# Side-chain changes in a nanobody against a heavy metal transport/detoxification protein

The target is a heavy metal transport/detoxification protein from Pseudomonadota, or possibly one domain of it. Its site spans helices and neighbouring loops, where charged side chains surround a few hydrophobic ones.

Target sequence: MAHQGQGPAGDRVELLMQVEGMTCAGCVEAVTRAIRRLDPEAAVAVDLGQGRVSVTTDAQAIDVAQVLQRAGYEARAMTG

Starting nanobody (the binder): QVQLVESGGGLVQAGGSLRLSCAASGFTETILIEHWYRQAPGKEREWVAAIVVDSGSTHYADSVKGRFTISRDNAKNTVYLQMNSLKPEDTAVYYCNVPAGDSGGYEYDYWGQGTQVTVSA

Backbone model:
């Protein structure tokens, strides 16, 4: 049996995302729903004023950005 | 018609292993994310694992990390859940799920009918 049975598992960490296009009254809910399609146990906090989203997850930032893009929101991980 | 069919459930003693399968058919667009959920009698359905088809990334509920592995055979459009070191609290009906919005424009979550896993002490 190869090492397949253990599979790599990442710890949950906070990802900070810069998110554009959050201009609607329902954007908090839509962004949260999109992220939870990827990770239903993600903790999500949205700052509409700053266009920032905090995601606590073991998912990769590229996957988070992709689910947000499919929901209509451009997103990138913040460097600072 | 979109259909998800789970199989591979059964009775197993604690410490044992099972592999579940979820065959998807009738999807006209690419499945992007798939999940396993489970529901024990009298409890709410709980999320177990996810796989992102494009990247191959996997994510797990804390209760199953290190014991369960989700994987996918893209050629067969089939997702697997390898369950090792099974415990009586893993007893549940296991469902596969394709969430709305992540399957190329499908409006609704899709669920299979479930497969029973029973783990005896």
């Amino acid at each position: 049996m190869a090492h397949q049975g253990q599979g790599p598992a990442g710890d949950r960490v906070e990802l900070l995302m810069q998110v554009e296009g959050m201009t609607c009254a329902g954007c908090v809910e839509a962004v949260t729903r999109a992220i939870r399609r990827l990770d239903p146990e993600a903790a999500v906090a949205v700052d509409l004023g700053q266009g920032r989203v905090s995601v606590t997850t073991d998912a990769q930032a590229i996957d988070v950005a992709q689910v947000l893009q499919r929901a209509g929101y451009e997103a990138r991980a913040m460097t600072g | 018609q979109v259909q998800l069919v789970e199989s591979g459930g059964g009775l197993v003693q604690a410490g044992g292993s099972l592999r579940l399968s979820c065959a998807a058919s009738g999807f006209t667009e690419t499945i992007l994310i798939e999940h396993w959920y489970r529901q024990a009698p009298g409890k709410e359905r709980e999320w177990v694992a996810a796989i992102v088809v494009d990247s191959g990334s996997t994510h797990y509920a804390d209760s199953v990390k290190g014991r369960f592995t989700i994987s996918r055979d893209n050629a067969k459009n089939t997702v697997y859940l390898q369950m090792n070191s099974l415990k009586p609290e893993d007893t549940a009906v296991y469902y596969c799920n394709v969430p709305a919005g992540d399957s190329g424009g499908y409006e609704y979550d899709y669920w299979g009918q479930g497969t029973q896993v029973t783990v005896s002490a």

Numbering is sequential along each chain rather than following an antibody scheme. All structures and outcomes here are computed, not measured.

Initially, binder CDR1 touches target Arg37, Leu38, Pro40 and Arg70, while CDR2 reaches Asp58, Ala59, Asp63 and Arg70. CDR3 lies against target Arg37, and the framework meets Pro40, Glu41 and Asp58. Each trial alters the running best, beginning with this design.

## 1. G101F

With G101F in CDR3, the design ranks about the same. The phenylalanine packs against target Arg37, which glycine only grazed. Binder Asp54 gains a hydrogen bond to target Gln66, and binder Glu107 engages target Arg33 and Arg37, but binder Ala100 loses its backbone hydrogen bond to Arg37. These effects may cancel, and glycine stays.

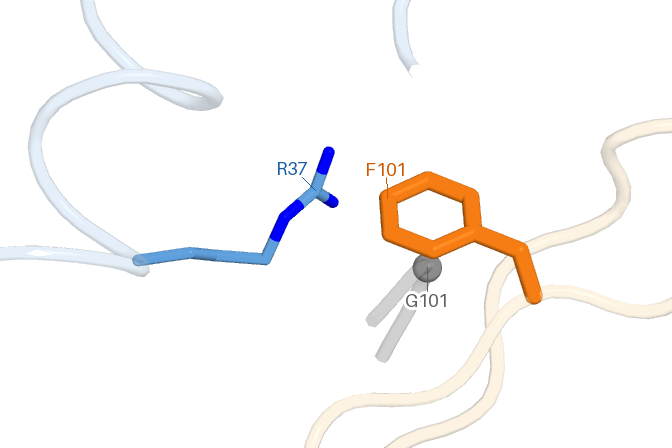
G101F beside target Arg37, with the old side chain gray, the new one orange and target residues blue. Here and below, any dashes link polar atoms that lie close in one sampled model; the text follows the consensus of the predictions, so the two can differ.

## 2. L32I and V52G

Together, L32I in CDR1 and V52G in CDR2 lower the predicted affinity. Binder Leu32 had rested on target Arg70, and Val52 had brushed target Leu38 and Asp63. The variant cannot be placed reliably, and neither change can be singled out. Both are dropped.

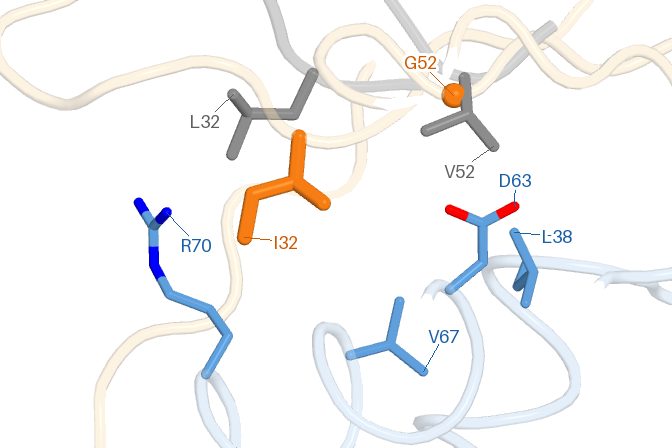
L32I and V52G with target Leu38, Asp63, Val67 and Arg70.

## 3. I33H

The CDR1 change I33H ranks worse. Binder Ile33 packed against target Leu38, whereas histidine leaves the binding orientation uncertain. A polar ring probably suits this hydrophobic contact poorly, and isoleucine is retained.

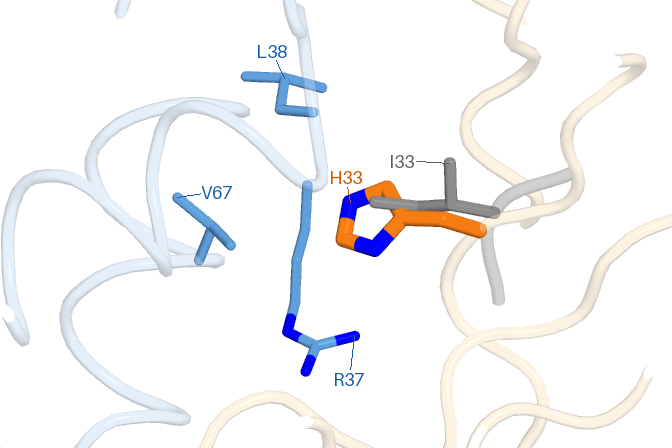
I33H with target Arg37, Leu38 and Val67.

## 4. P99F

P99F, in CDR3, is predicted to bind better and becomes the running best. Both residues pack against target Arg37, but an aromatic ring offers a broader face to arginine's long chain and flat guanidinium group. This may outweigh the loss of binder Ala100's backbone hydrogen bond to Arg37.

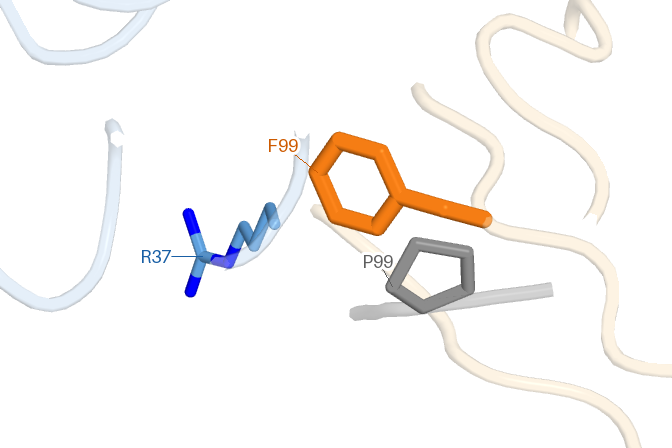
P99F beside target Arg37.

## 5. Y106G

Predicted affinity is essentially unchanged by Y106G in CDR3. Binder Tyr106 had no consistent target contact; now the backbones of Gly106 and binder Asp102 hydrogen-bond to target Arg70. Greater loop flexibility may offset these bonds, and the change is not kept.

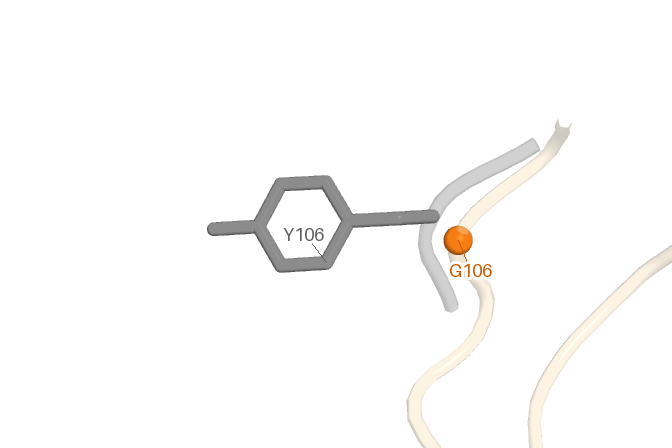
Y106G, with no target residue near enough to be drawn.

## 6. F99Y

F99Y leaves the ranking level. Tyrosine lies against target Arg37 as phenylalanine did, and its hydroxyl adds no contact, suggesting that the ring is what matters. Binder Phe99 remains.

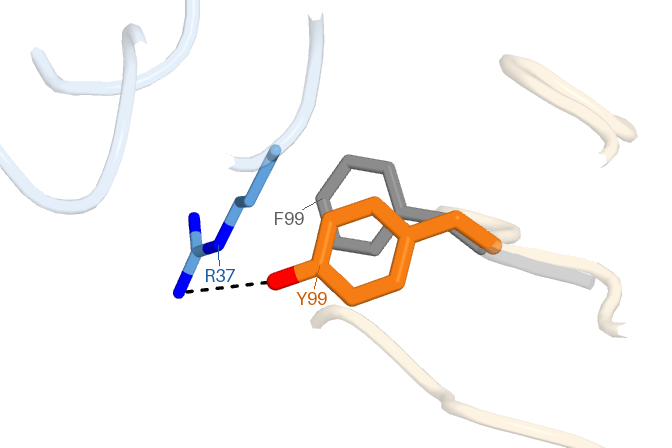
F99Y beside target Arg37.

## 7. V52Y

The design carrying V52Y is predicted to bind worse. Binder Val52 packs against target Asp63 in the running best, but no dependable complex emerges with tyrosine. The ring may be too large for this part of CDR2, and valine stays.

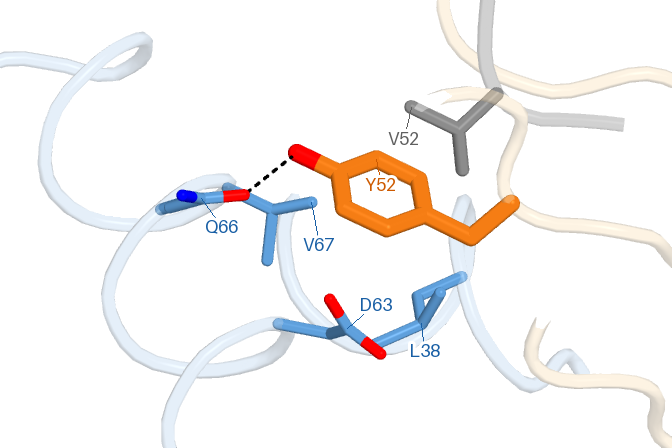
V52Y with target Leu38, Asp63, Gln66 and Val67.

## 8. H59I

With H59I in CDR2, predicted affinity is much higher, giving a new running best. Histidine lay against target Asp58 and Ala59; isoleucine keeps Ala59 and trades Asp58 for Leu38 and Asp39. Covering the leucine with a branched hydrocarbon plausibly explains the gain, which comes even though binder Asp62 now approaches the like-charged target Asp58.

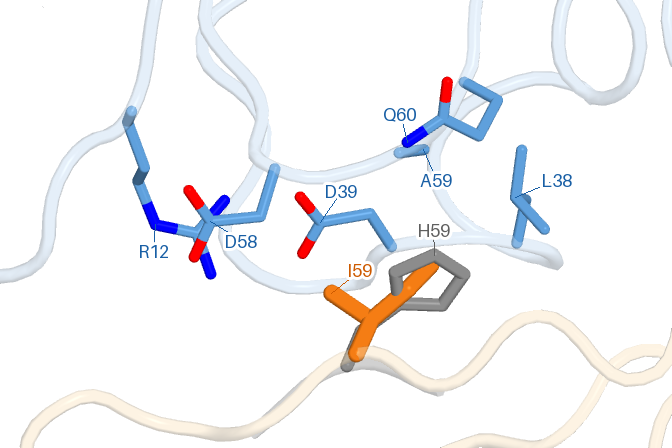
H59I with target Arg12, Leu38, Asp39, Asp58, Ala59 and Gln60.

## 9. A50Y

A50Y, also in CDR2, ranks far worse. Binder Ala50 only skimmed target Leu38, and the tyrosine variant has no convincing placement. Such light contact need not mean spare room: the ring probably crowds the interface. Alanine is kept.

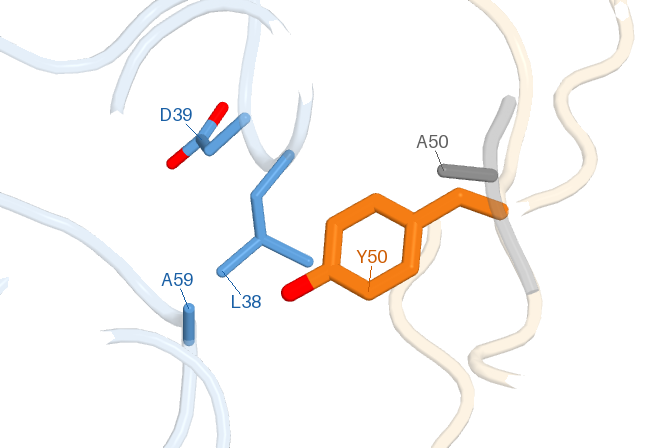
A50Y with target Leu38, Asp39 and Ala59.

## 10. H35E

Predicted affinity falls with H35E in CDR1. Binder His35 hydrogen-bonded to the backbone of target Arg37 and packed against Pro40, while glutamate merely brushes these residues and Leu38. A carboxylate cannot donate a hydrogen bond to a backbone carbonyl, which may explain the loss. Histidine stays.

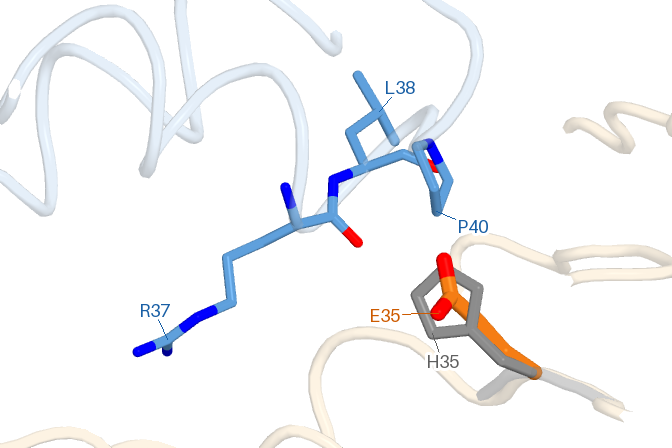
H35E with target Arg37, Leu38 and Pro40, the old binder superposed on the new pose.

## 11. V52Y

Tried on the design containing binder Ile59, V52Y ranks worse. Tyrosine extends valine's contact with target Asp63 to Leu38 and Ala59, but binder Ile59 loses those same partners, and binder Tyr60 loses a backbone hydrogen bond to target Arg12. The ring seems to displace a more useful neighbour, and is discarded.

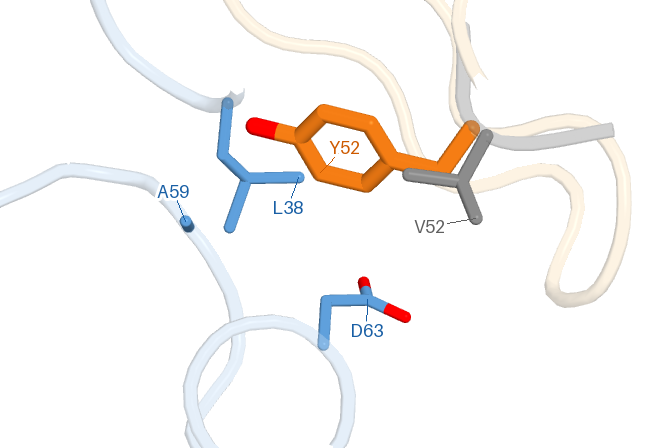
V52Y with target Leu38, Ala59 and Asp63.

## 12. F99Y

In the Ile59-containing binder, F99Y makes no appreciable difference to predicted affinity. Either ring rests on target Arg37, so the hydroxyl again appears dispensable. Phenylalanine is carried forward.

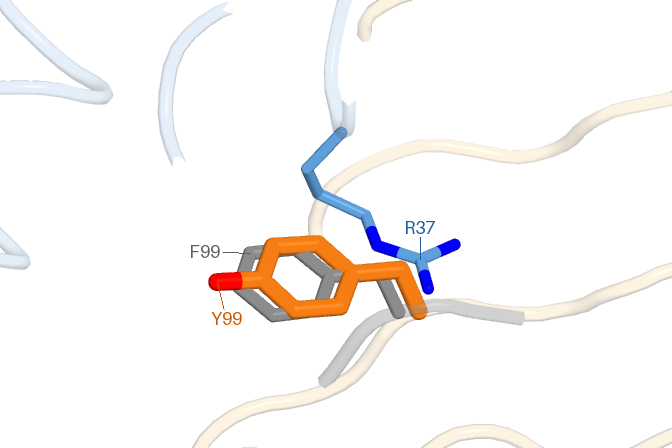
F99Y next to target Arg37.

## 13. V52I

V52I is predicted to bind worse. Binder residue 52 exchanges its packing on target Asp63 for packing on Leu38. Although that pairing looks chemically attractive, even one extra carbon may disturb a close fit. Valine remains.

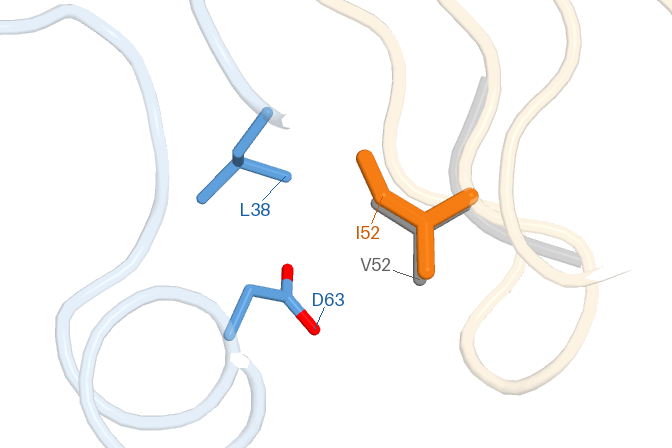
V52I with target Leu38 and Asp63.

## 14. L32I

On its own, L32I ranks on a par with the running best and is not adopted. Both isomers pack against target Arg70. This points to V52G as the likelier cause of the loss in trial 2, although the background has since changed.

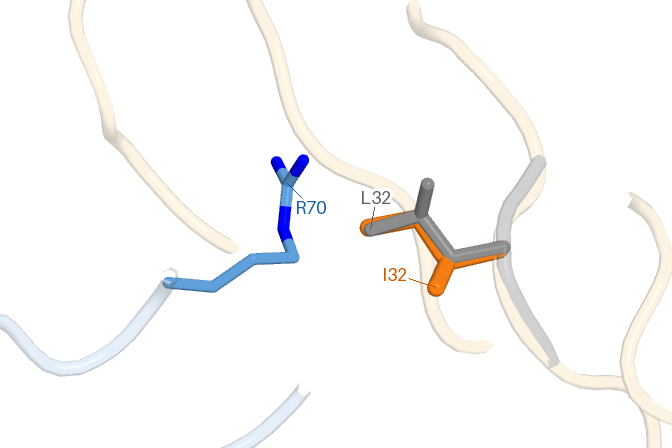
L32I beside target Arg70.

## 15. D109K

The charge reversal D109K in CDR3 gives a much lower predicted affinity. Binder Asp109 had no persistent target contact. Lysine packs against target Leu38 and bonds backbone to backbone with Gly5, but in a different binding arrangement. Losing a negative charge facing an arginine-rich site may destabilize the original one, and aspartate is retained.

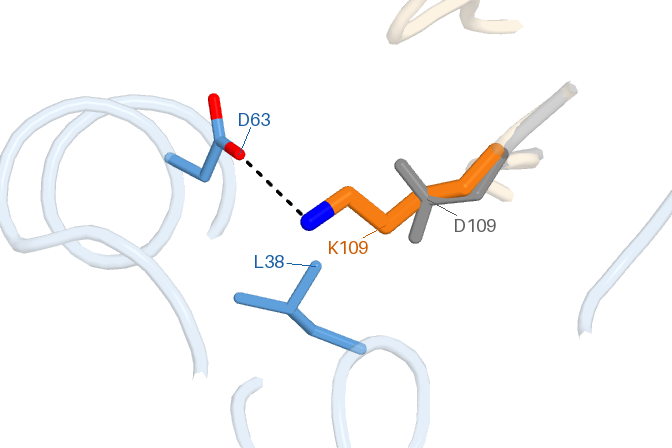
D109K with target Leu38 and Asp63, the old binder overlaid on the new pose.

## 16. I59F and D109I

Combining I59F and D109I yields a design that ranks far worse. The nanobody sits differently: its residue 59 leaves target Leu38, Asp39 and Ala59 for Ile62, while residue 109, previously without a regular partner, meets Leu38. The effects cannot be separated, although both variants lacking Asp109 shift position. Neither change is kept.

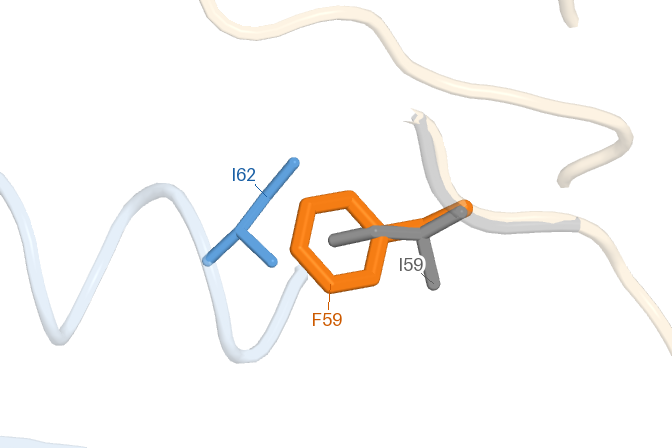
I59F beside target Ile62, the old binder overlaid on the new pose.

## 17. I59A

After I59A, the nanobody is predicted to bind much worse. Binder Ile59 spanned target Leu38, Asp39 and Ala59, whereas the alanine variant finds no trustworthy orientation. A methyl group is probably too short to cover this patch, so isoleucine stays.

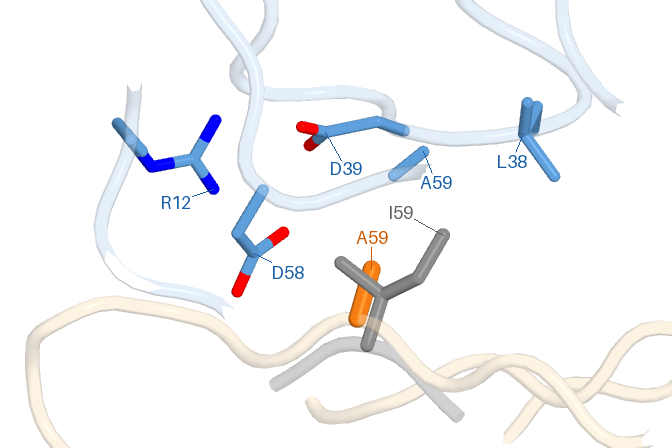
I59A with target Arg12, Leu38, Asp39, Asp58 and Ala59.

## 18. L32F and S55R

The pair L32F and S55R ranks better and is adopted. In CDR1, phenylalanine takes over leucine's packing on target Arg70. In CDR2, serine's hydrogen bond to target Asp63 gives way to an arginine that forms a salt bridge with Asp63, hydrogen-bonds to Gln60 and packs against Ile62 and Asp63. Both changes are chemically reasonable, but neither is tested alone, so the credit belongs to the pair.

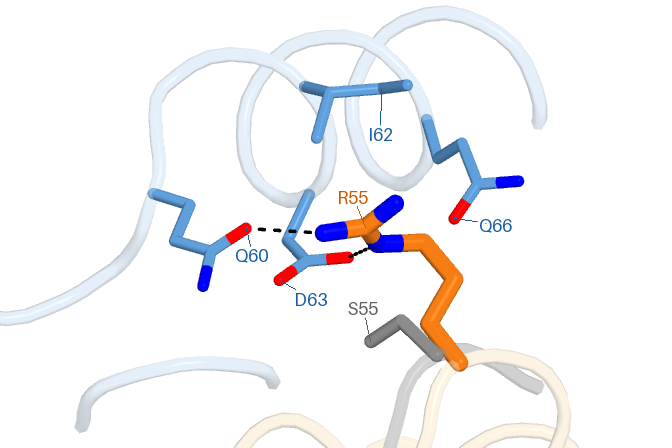
S55R with target Gln60, Ile62, Asp63 and Gln66.

## The resulting design

The overall best carries L32F, S55R, H59I and P99F. It ranks far better than the starting nanobody, and its interface is predicted with confidence.

Final sequence: QVQLVESGGGLVQAGGSLRLSCAASGFTETIFIEHWYRQAPGKEREWVAAIVVDRGSTIYADSVKGRFTISRDNAKNTVYLQMNSLKPEDTAVYYCNVFAGDSGGYEYDYWGQGTQVTVSA

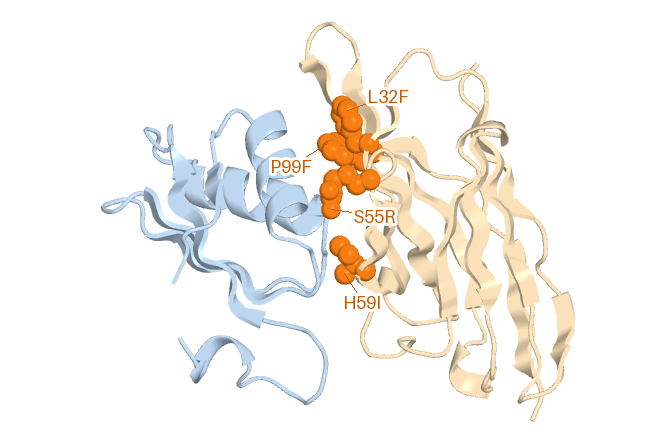
The final complex, with the target pale blue, the binder pale orange and side chains that differ from the start as orange spheres.

## What the target asks of a binder

The predictions favor closely fitted hydrophobic side chains around target Leu38. Binder Ile59 gives the largest gain and Ile33 also covers the leucine, while nearby Ala50 and Val52 do better than every replacement tried. Next to this patch, binder His35 supplies a hydrogen bond to the backbone of target Arg37 and shares Pro40 with binder Trp47.

Against target Arg37, the models favor an aromatic ring at binder position 99, either phenylalanine or tyrosine. They also support keeping Asp109, which, like binder Glu107, forms a salt bridge with Arg37 in the final complex. Target Arg70 accepts leucine or isoleucine at binder position 32, and phenylalanine there is favored jointly with Arg55, which joins binder Ser57 in engaging target Asp63.

The predictions argue against tyrosine at binder position 50, resizing Val52, shortening Ile59, histidine at 33, glutamate at 35 and lysine at 109. Added contacts at positions 101 and 106 bring no predicted benefit, so a new contact is best judged together with what it costs the rest of the interface.